Mutations in an antibody Fv modelled against a Spodoptera FLYWCH-type domain-containing protein

The surface covered by this antibody on the Spodoptera FLYWCH-type domain-containing protein consists mostly of loops. It combines a stretch rich in glutamate and histidine with smaller patches from earlier in the sequence, which may represent only one domain of the protein. All structures and binding changes described here are computational predictions rather than experimental observations.

Target sequence: MGIGVHIERICVGKQRKQLIMISNYTFARTTTDDRYWNCSKKYSTKCPAKLRFSDSGALLHYELEHNHEPPSYFKTKAGHYVKLS

Starting Fv: VH: DVQLQESGPSLVKPSQTLSLTCSVTGDSVKTNFWSWIRKFPGNRLEYMGYVTRSGGARYNPSLKSRISITRDTSKNQYYLDLNSVTTEDTATYYCANWNGYYWGQGTLVTVSA VL: DIVLTQSPATLSVTPGNSVSLSCRASQSVYLQLHWYQQKSHESPRLLIKYIPKLMSGIPSRFSGSGSGTDFTLSINSVETEDFGMYFCQQRYGYLRTFGGGTKLEIK

A model of the two together, with the target as the first chain:
Amino acid sequence: MGIGVHIERICVGKQRKQLIMISNYTFARTTTDDRYWNCSKKYSTKCPAKLRFSDSGALLHYELEHNHEPPSYFKTKAGHYVKLS
Amino acid sequence: DVQLQESGPSLVKPSQTLSLTCSVTGDSVKTNFWSWIRKFPGNRLEYMGYVTRSGGARYNPSLKSRISITRDTSKNQYYLDLNSVTTEDTATYYCANWNGYYWGQGTLVTVSA
Amino acid sequence: DIVLTQSPATLSVTPGNSVSLSCRASQSVYLQLHWYQQKSHESPRLLIKYIPKLMSGIPSRFSGSGSGTDFTLSINSVETEDFGMYFCQQRYGYLRTFGGGTKLEIK
């Protein structure tokens, strides 16, 4: 069990897009490289938040400062997330 | 280099509206979120609310009926209006950016007959 | 509302000694906790953003630890410029709240 950052990997929508959720904020992979994650709002608000993982999955670097309010999500009974408008 | 400066009256009578201006240099009021915070005698800090980049605002529920935070992007300023003040609203008022990196110097507002 | 409880209210220390300041949240705020310092007649100064990230220009004798509901600001070898008020602030909810403060004073 992690004693620091509560990091949750979530699935969003019917496509089951994998995101990382921290404190109701979400992060998406920048490429096929699982080490680099940017805030889901990077391109819409130029949000600076990001995560960097080692090859072994350890969190090496993070910026948790966001420039927007967290998006709203609803967690279904099946455990999937749906973004609310 | 971002700088914020509060301006407005230092003395307000009970039942009147307290109105303050925050002037921002080095950053855009239009593209960022901006906060008002106050410090009461006895060193208690209270987060009052903030204005978003869309111009909407979010308020502390304890103040919701009396508070308005607005902005003027052409002047690069944002504002606090607090209605129906009482002596309990006496405090030092600060403007700050949303992430808390930059604060104004603070302005003491005394509410007194 | 997320309530932050700081203890002790006042902490007297001889320069050179180390201290720890406590901040406890009424519910989990994960790492979304800031520490501010405020000296007399000054505006608050951000020391630590999003535990444990120390702000640029803040001496390395300051450190933040904890997560969830229990947080600590540590000052190794307190210096005379460190005396003043210390506040925690949670930023998990849209309604940001502050702790009641700890006054660090010379013994």

Antibody residues are marked HC (heavy chain) or LC (light chain) and numbered sequentially along each chain; residues without a chain label belong to the target. At the start, the heavy chain mainly covers target Glu65 to Glu69, while the light chain meets Tyr62 to Glu65 and the patches around Val5 and Ser23. Each trial is compared with the parent sequence, the best design up to that point.

The first trial combines HC Phe33→Tyr + LC Tyr30→Asp. In CDR-H1, the phenylalanine rests against target His68 and Glu69, and in CDR-L1 the tyrosine touches His6. Predicted binding is greatly improved, and both mutations enter the parent sequence. HC Tyr33 keeps the same partners, while LC Asp30 hydrogen-bonds to Ser23. Elsewhere, HC Arg53 reaches Thr45, and LC Tyr94 contacts Glu69 and the Pro70 backbone. A carboxylate is a good acceptor for a serine hydroxyl, but neither mutation can be credited separately.

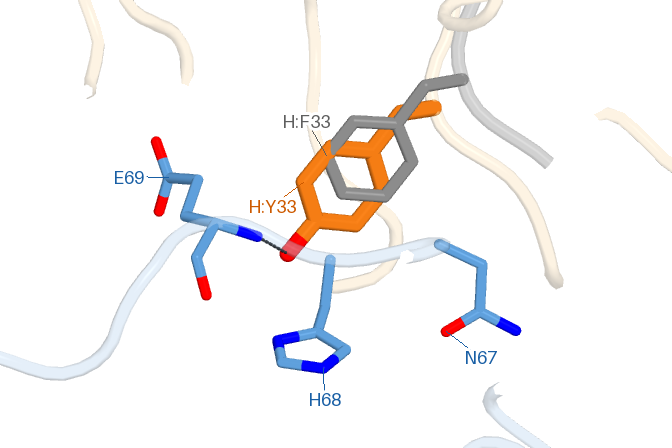
HC Phe33→Tyr beside target Asn67, His68 and Glu69, with the old side chain gray, the new one orange and target residues blue. Throughout, dashed lines are the polar contacts of just the one model drawn; the description keeps to bonds found in a majority of the models.

HC Tyr101→Asn replaces a CDR-H3 ring that lies against target Glu65 and hydrogen-bonds to it. The variant ranks lower. Asparagine makes no stable target contact, and HC Asn99 loses its hydrogen bond to the His66 backbone. The shorter side chain probably cannot reach the glutamate.

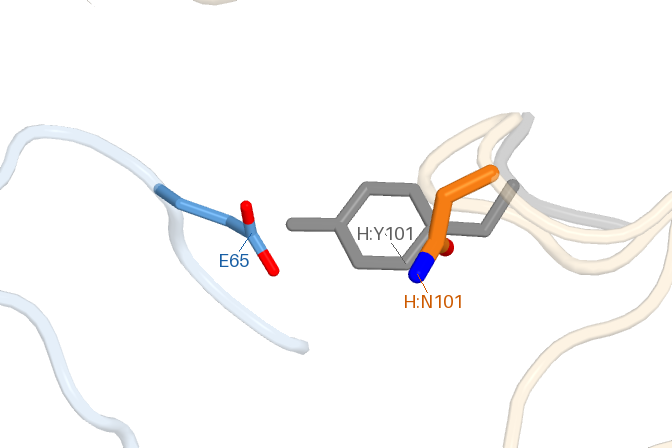
HC Tyr101→Asn shown with target Glu65.

In CDR-L1, LC Gln32→Tyr changes a residue that touches target Ser23. Predicted binding is improved, and the mutation is carried forward. The tyrosine retains Ser23 and adds a hydrogen bond to the Leu64 backbone, while LC Lys49 settles against Glu65, although LC Tyr94 loses its hold on Pro70 and Ser72. A rigid ring with a polar tip plausibly suits a position that can bridge two segments of the target.

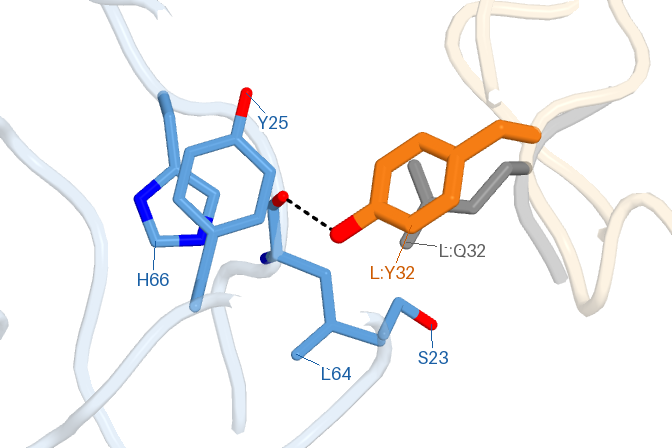
LC Gln32→Tyr among target Ser23, Tyr25, Leu64 and His66.

HC Tyr101→Arg returns to the tyrosine hydrogen-bonded to target Glu65. Predicted binding is essentially unchanged, so the parent sequence stays. Arginine forms a salt bridge with Glu65, but the bond from HC Asn99 to His66 is lost, as is the contact of LC Tyr50 with Tyr62. Taken with the asparagine variant, this suggests that the position needs a donor long enough to reach Glu65, with no net benefit from charge.

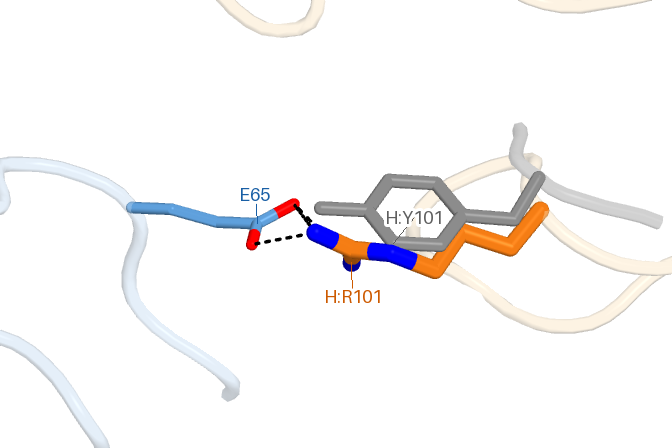
HC Tyr101→Arg shown with target Glu65.

The next trial pairs HC Trp98→His + LC Tyr94→Lys. The CDR-H3 tryptophan spans target Asn67, His68 and Glu69, whereas the CDR-L3 tyrosine now has no consistent partner. This design ranks far lower, and the model cannot place it reliably on the target. Losing the broad indole surface is a plausible cause, although the lysine may also contribute.

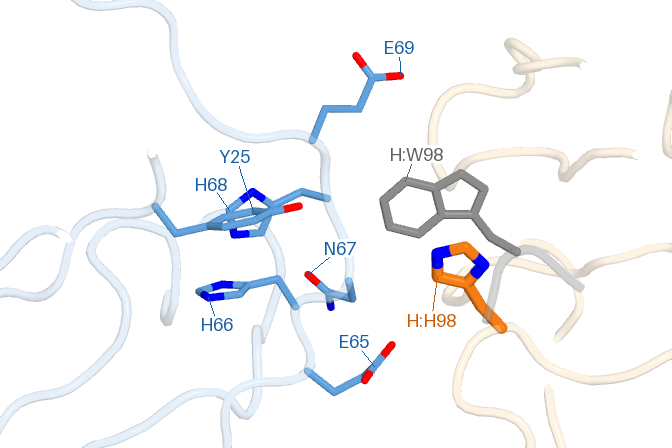
HC Trp98→His near target Tyr25 and the stretch from Glu65 to Glu69.

HC Arg58→Tyr exchanges a CDR-H2 residue that lies along target Glu69 and forms a salt bridge with it. Predicted binding is reduced. The tyrosine finds no lasting contact, which suggests that the flexible reach and positive charge of arginine are what suit this glutamate.

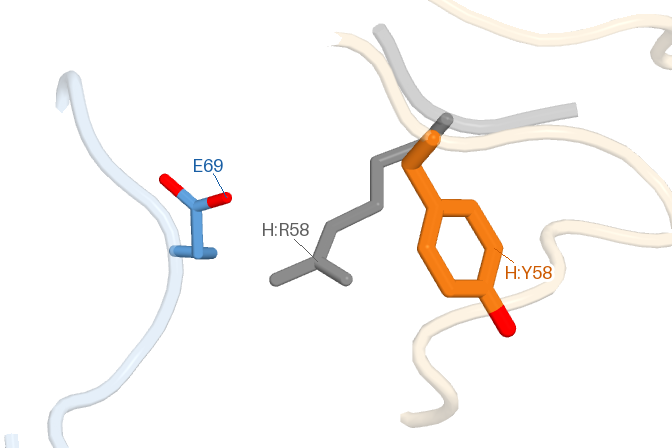
HC Arg58→Tyr shown with target Glu69.

Also in CDR-H2, HC Thr52→Leu alters a residue that only grazes target Glu69. The ranking is about the same, and the mutation is not retained. Leucine does make fuller contact with Glu69, but extra hydrocarbon beside an already well-surrounded charged group appears to add little.

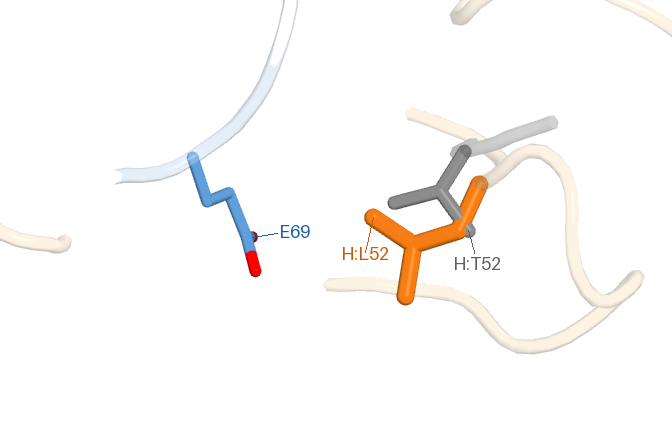
HC Thr52→Leu shown with target Glu69.

HC Tyr50→Arg + LC Leu31→Tyr changes both chains. The CDR-H2 tyrosine flanks target Glu69 and hydrogen-bonds to it, and the CDR-L1 leucine sits against Ile3 and Val5. Predicted binding is sharply reduced, with no dependable arrangement of the complex. Arginine could in principle pair with Glu69 but may fit poorly where the ring sat, and tyrosine may crowd the small aliphatic patch. The two effects cannot be separated.

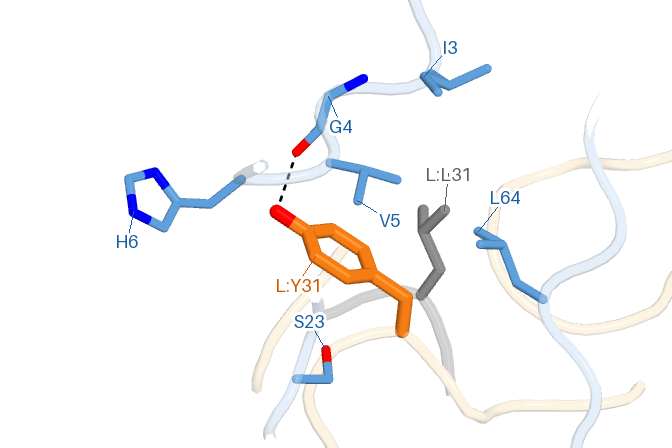
LC Leu31→Tyr beside target Ile3, Gly4, Val5, His6, Ser23 and Leu64.

LC Pro52→Leu replaces a CDR-L2 residue in marginal contact with target Tyr62. The variant ranks much lower. Leucine touches Met1 and LC Tyr50 gains a bond to the Glu65 backbone, but LC Asp30 leaves Val5, LC Tyr32 loses its bond to Leu64, and LC Lys49 no longer lies against Glu65. Because proline restricts the backbone, these scattered losses suggest that it helps position the neighbouring light-chain residues.

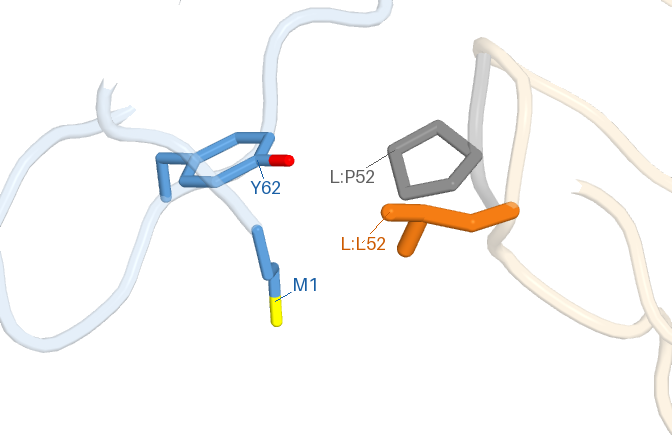
LC Pro52→Leu shown with target Met1 and Tyr62.

HC Arg53→Leu + HC Arg58→Tyr substitutes both CDR-H2 arginines. The first touches target Thr45 and hydrogen-bonds to the Asn67 backbone, and the second pairs with Glu69. A large reduction in predicted binding follows, and the docking becomes uncertain. The penalty exceeds that of HC Arg58→Tyr alone, implying that HC Arg53 also matters, at least in this combination. Leucine cannot supply its side-chain hydrogen bond.

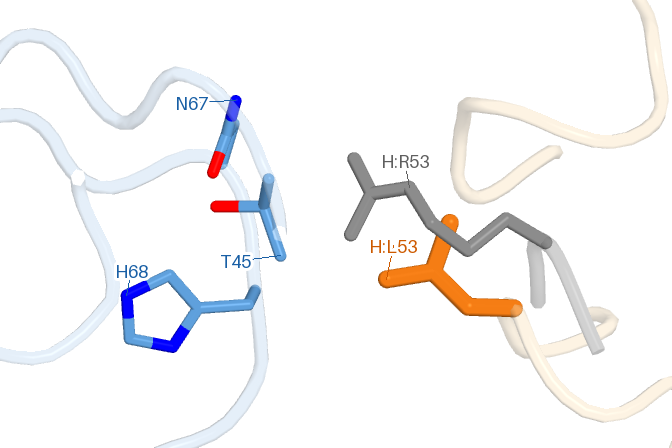
HC Arg53→Leu near target Thr45, Asn67 and His68.

In LC Tyr50→Leu + LC Tyr94→Gly, the first tyrosine, in CDR-L2, runs along target Tyr62 to Glu65 and hydrogen-bonds to Glu63 and the Leu64 backbone. The second has no regular contact. The pair ranks lower. Leucine keeps only the packing against Leu64 and Glu65, glycine stays out of steady contact, and LC Lys49 loses its packing with Glu65. The reduced coverage and missing hydrogen bonds are a likely explanation, though glycine could also loosen CDR-L3.

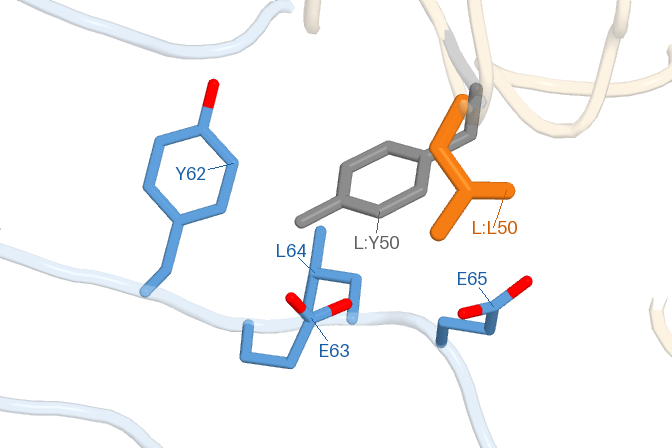
LC Tyr50→Leu alongside target Tyr62, Glu63, Leu64 and Glu65.

HC Tyr33→Trp enlarges the ring that rests against target His68 and Glu69. Predicted binding is strongly reduced, and no trustworthy model of the complex emerges. Since phenylalanine and tyrosine both fit here, the indole is probably too bulky or wrongly shaped for the space.

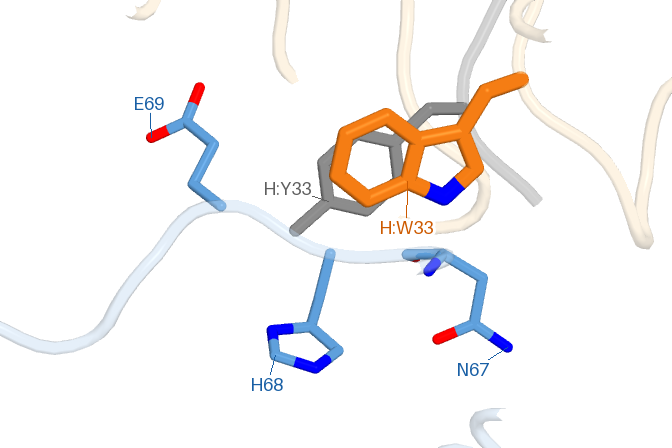
HC Tyr33→Trp beside target Asn67, His68 and Glu69.

HC Tyr50→Trp + LC Tyr94→Trp replaces the tyrosine hydrogen-bonded to target Glu69 and the one without a stable partner. The result ranks far below the parent sequence, and its position on the target is unresolved. Tryptophan at HC position 50 lacks the hydroxyl and may crowd Glu69, but the light-chain mutation could share responsibility.

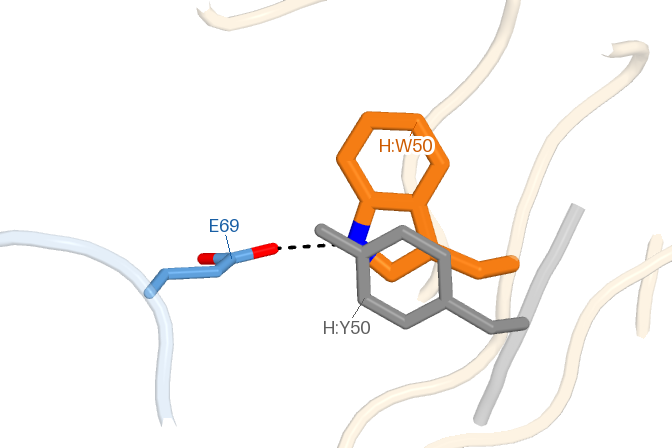
HC Tyr50→Trp shown with target Glu69.

LC Tyr50→Asn tests on its own the ring that covers target Tyr62 to Glu65. Predicted binding is greatly reduced. Asparagine merely brushes Leu64 and Glu65, and LC Tyr32 loses its bond to the Leu64 backbone. Leucine preserved more packing in a design that suffered less, so this position seems to need substantial surface area, for which a small polar group is a poor substitute.

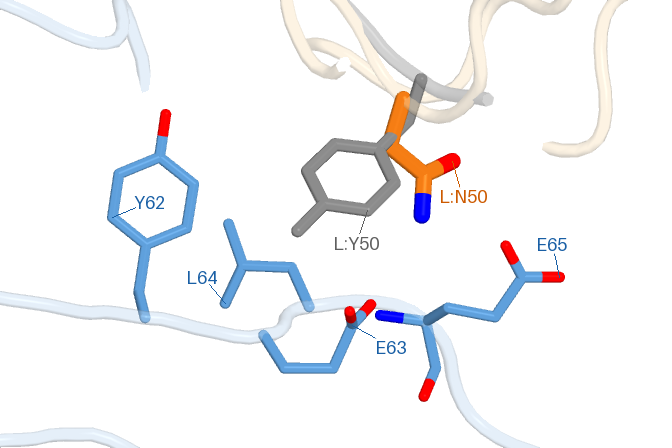
LC Tyr50→Asn alongside target Tyr62, Glu63, Leu64 and Glu65.

LC Tyr94→Arg changes only the CDR-L3 tyrosine that lacks a steady target contact. This variant ranks higher and becomes the parent sequence. The arginine has no persistent partner either, so the contacts do not explain the gain. Long-range attraction to Glu69 is possible but unproven. Lysine was tried here only alongside another mutation, leaving open whether any positive charge would serve.

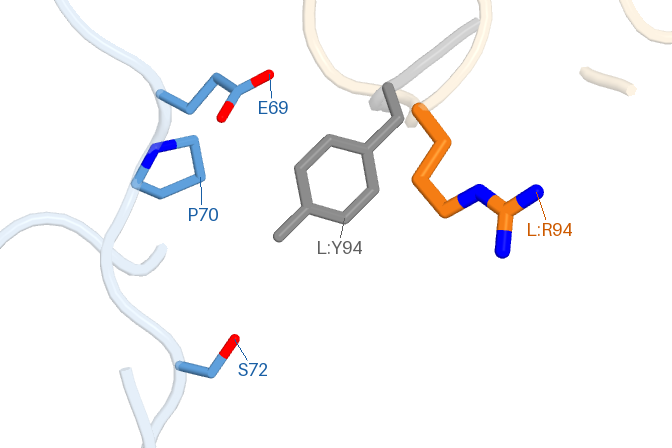
LC Tyr94→Arg near target Glu69, Pro70 and Ser72.

Nearby in CDR-L3, LC Tyr92→Asp replaces a ring that leans on target Ser23. Predicted binding is reduced. The aspartate makes no sustained contact and is probably too short to reach the serine. LC Asp30 does bond to Ser23, so the value of a carboxylate here appears to depend on its placement.

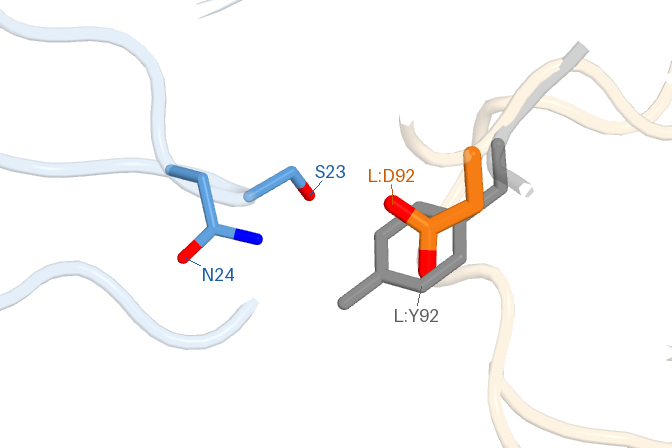
LC Tyr92→Asp shown with target Ser23 and Asn24.

HC Tyr50→Asp is a single mutation of the tyrosine that flanks and hydrogen-bonds to target Glu69. It ranks much lower, and the model settles on no convincing complex. Aspartate removes the ring and would put a negative charge beside the glutamate. The designs with arginine or tryptophan here also fared badly, albeit with second mutations, which is consistent with a specific need for the shape and hydroxyl of tyrosine.

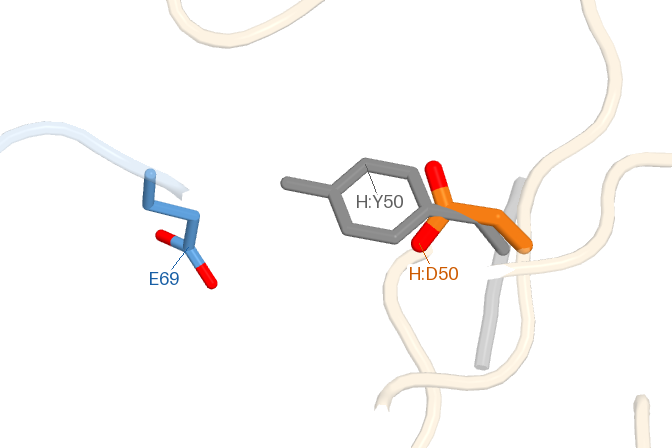
HC Tyr50→Asp shown with target Glu69.

HC Asn99→Ala + LC Tyr32→Lys alters two residues that hydrogen-bond to the target backbone. The CDR-H3 asparagine bonds to His66 and touches Glu65, while the CDR-L1 tyrosine bonds to Leu64 and touches Ser23. Predicted binding is reduced by a wide margin. Alanine scarcely reaches Glu65, and lysine keeps the Leu64 bond but gives up Ser23. LC Arg91 gains a salt bridge to Glu65 and LC Leu31 meets Tyr62 and Leu64, yet HC Tyr101 disengages from Glu65 and LC Lys49 loses its packing there. The new contacts apparently cannot offset this disruption, which cannot be assigned to either mutation alone.

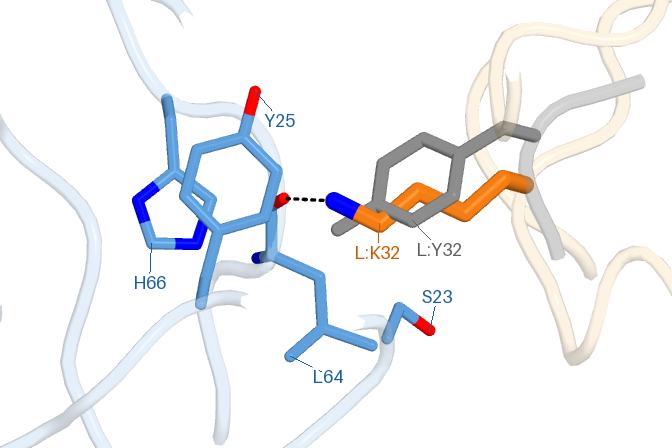
LC Tyr32→Lys among target Ser23, Tyr25, Leu64 and His66.

The best design overall carries HC Phe33→Tyr + LC Tyr30→Asp + LC Gln32→Tyr + LC Tyr94→Arg. It ranks far above the starting Fv, and its interface is predicted with confidence.

Final Fv: VH: DVQLQESGPSLVKPSQTLSLTCSVTGDSVKTNYWSWIRKFPGNRLEYMGYVTRSGGARYNPSLKSRISITRDTSKNQYYLDLNSVTTEDTATYYCANWNGYYWGQGTLVTVSA VL: DIVLTQSPATLSVTPGNSVSLSCRASQSVDLYLHWYQQKSHESPRLLIKYIPKLMSGIPSRFSGSGSGTDFTLSINSVETEDFGMYFCQQRYGRLRTFGGGTKLEIK

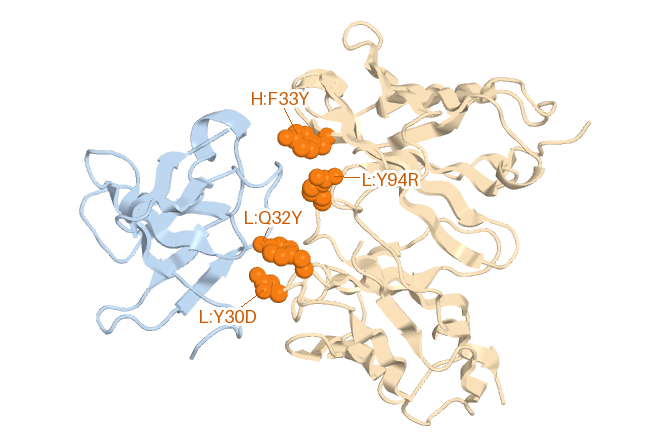
The whole final complex, with the target pale blue, the Fv pale orange and side chains that differ from the start shown as orange spheres.

The predictions favor a binder that grips target Tyr62 to Glu69 with well-fitted aromatic rings and hydrogen-bond donors. Around Asn67 to Glu69, these are tyrosines at HC 33 and 50, tryptophan at HC 98, and arginines at HC 53 and 58, although the evidence for HC Trp98 and HC Arg53 comes from paired mutations. Glu65 calls for a long donor at HC 101, either tyrosine or arginine, with HC Asn99 alongside. In the light chain, the favored arrangement has LC Tyr50 along Tyr62 to Glu65, LC Lys49 paired with Glu63, and LC Tyr32 linking Ser23 to the Leu64 backbone. LC Asp30 and LC Tyr92 also meet Ser23, and LC Leu31 covers Ile3 and Val5. Proline is preferred at LC 52 and arginine at LC 94, despite little direct contact.

The predictions disfavor shortening the contacting tyrosines to asparagine or aspartate, enlarging HC 33 to tryptophan, and giving up the HC Arg58 salt bridge or placing an acid beside Glu69. A new contact or salt bridge is not enough in itself, particularly when it comes at the cost of the existing backbone hydrogen bonds and packing.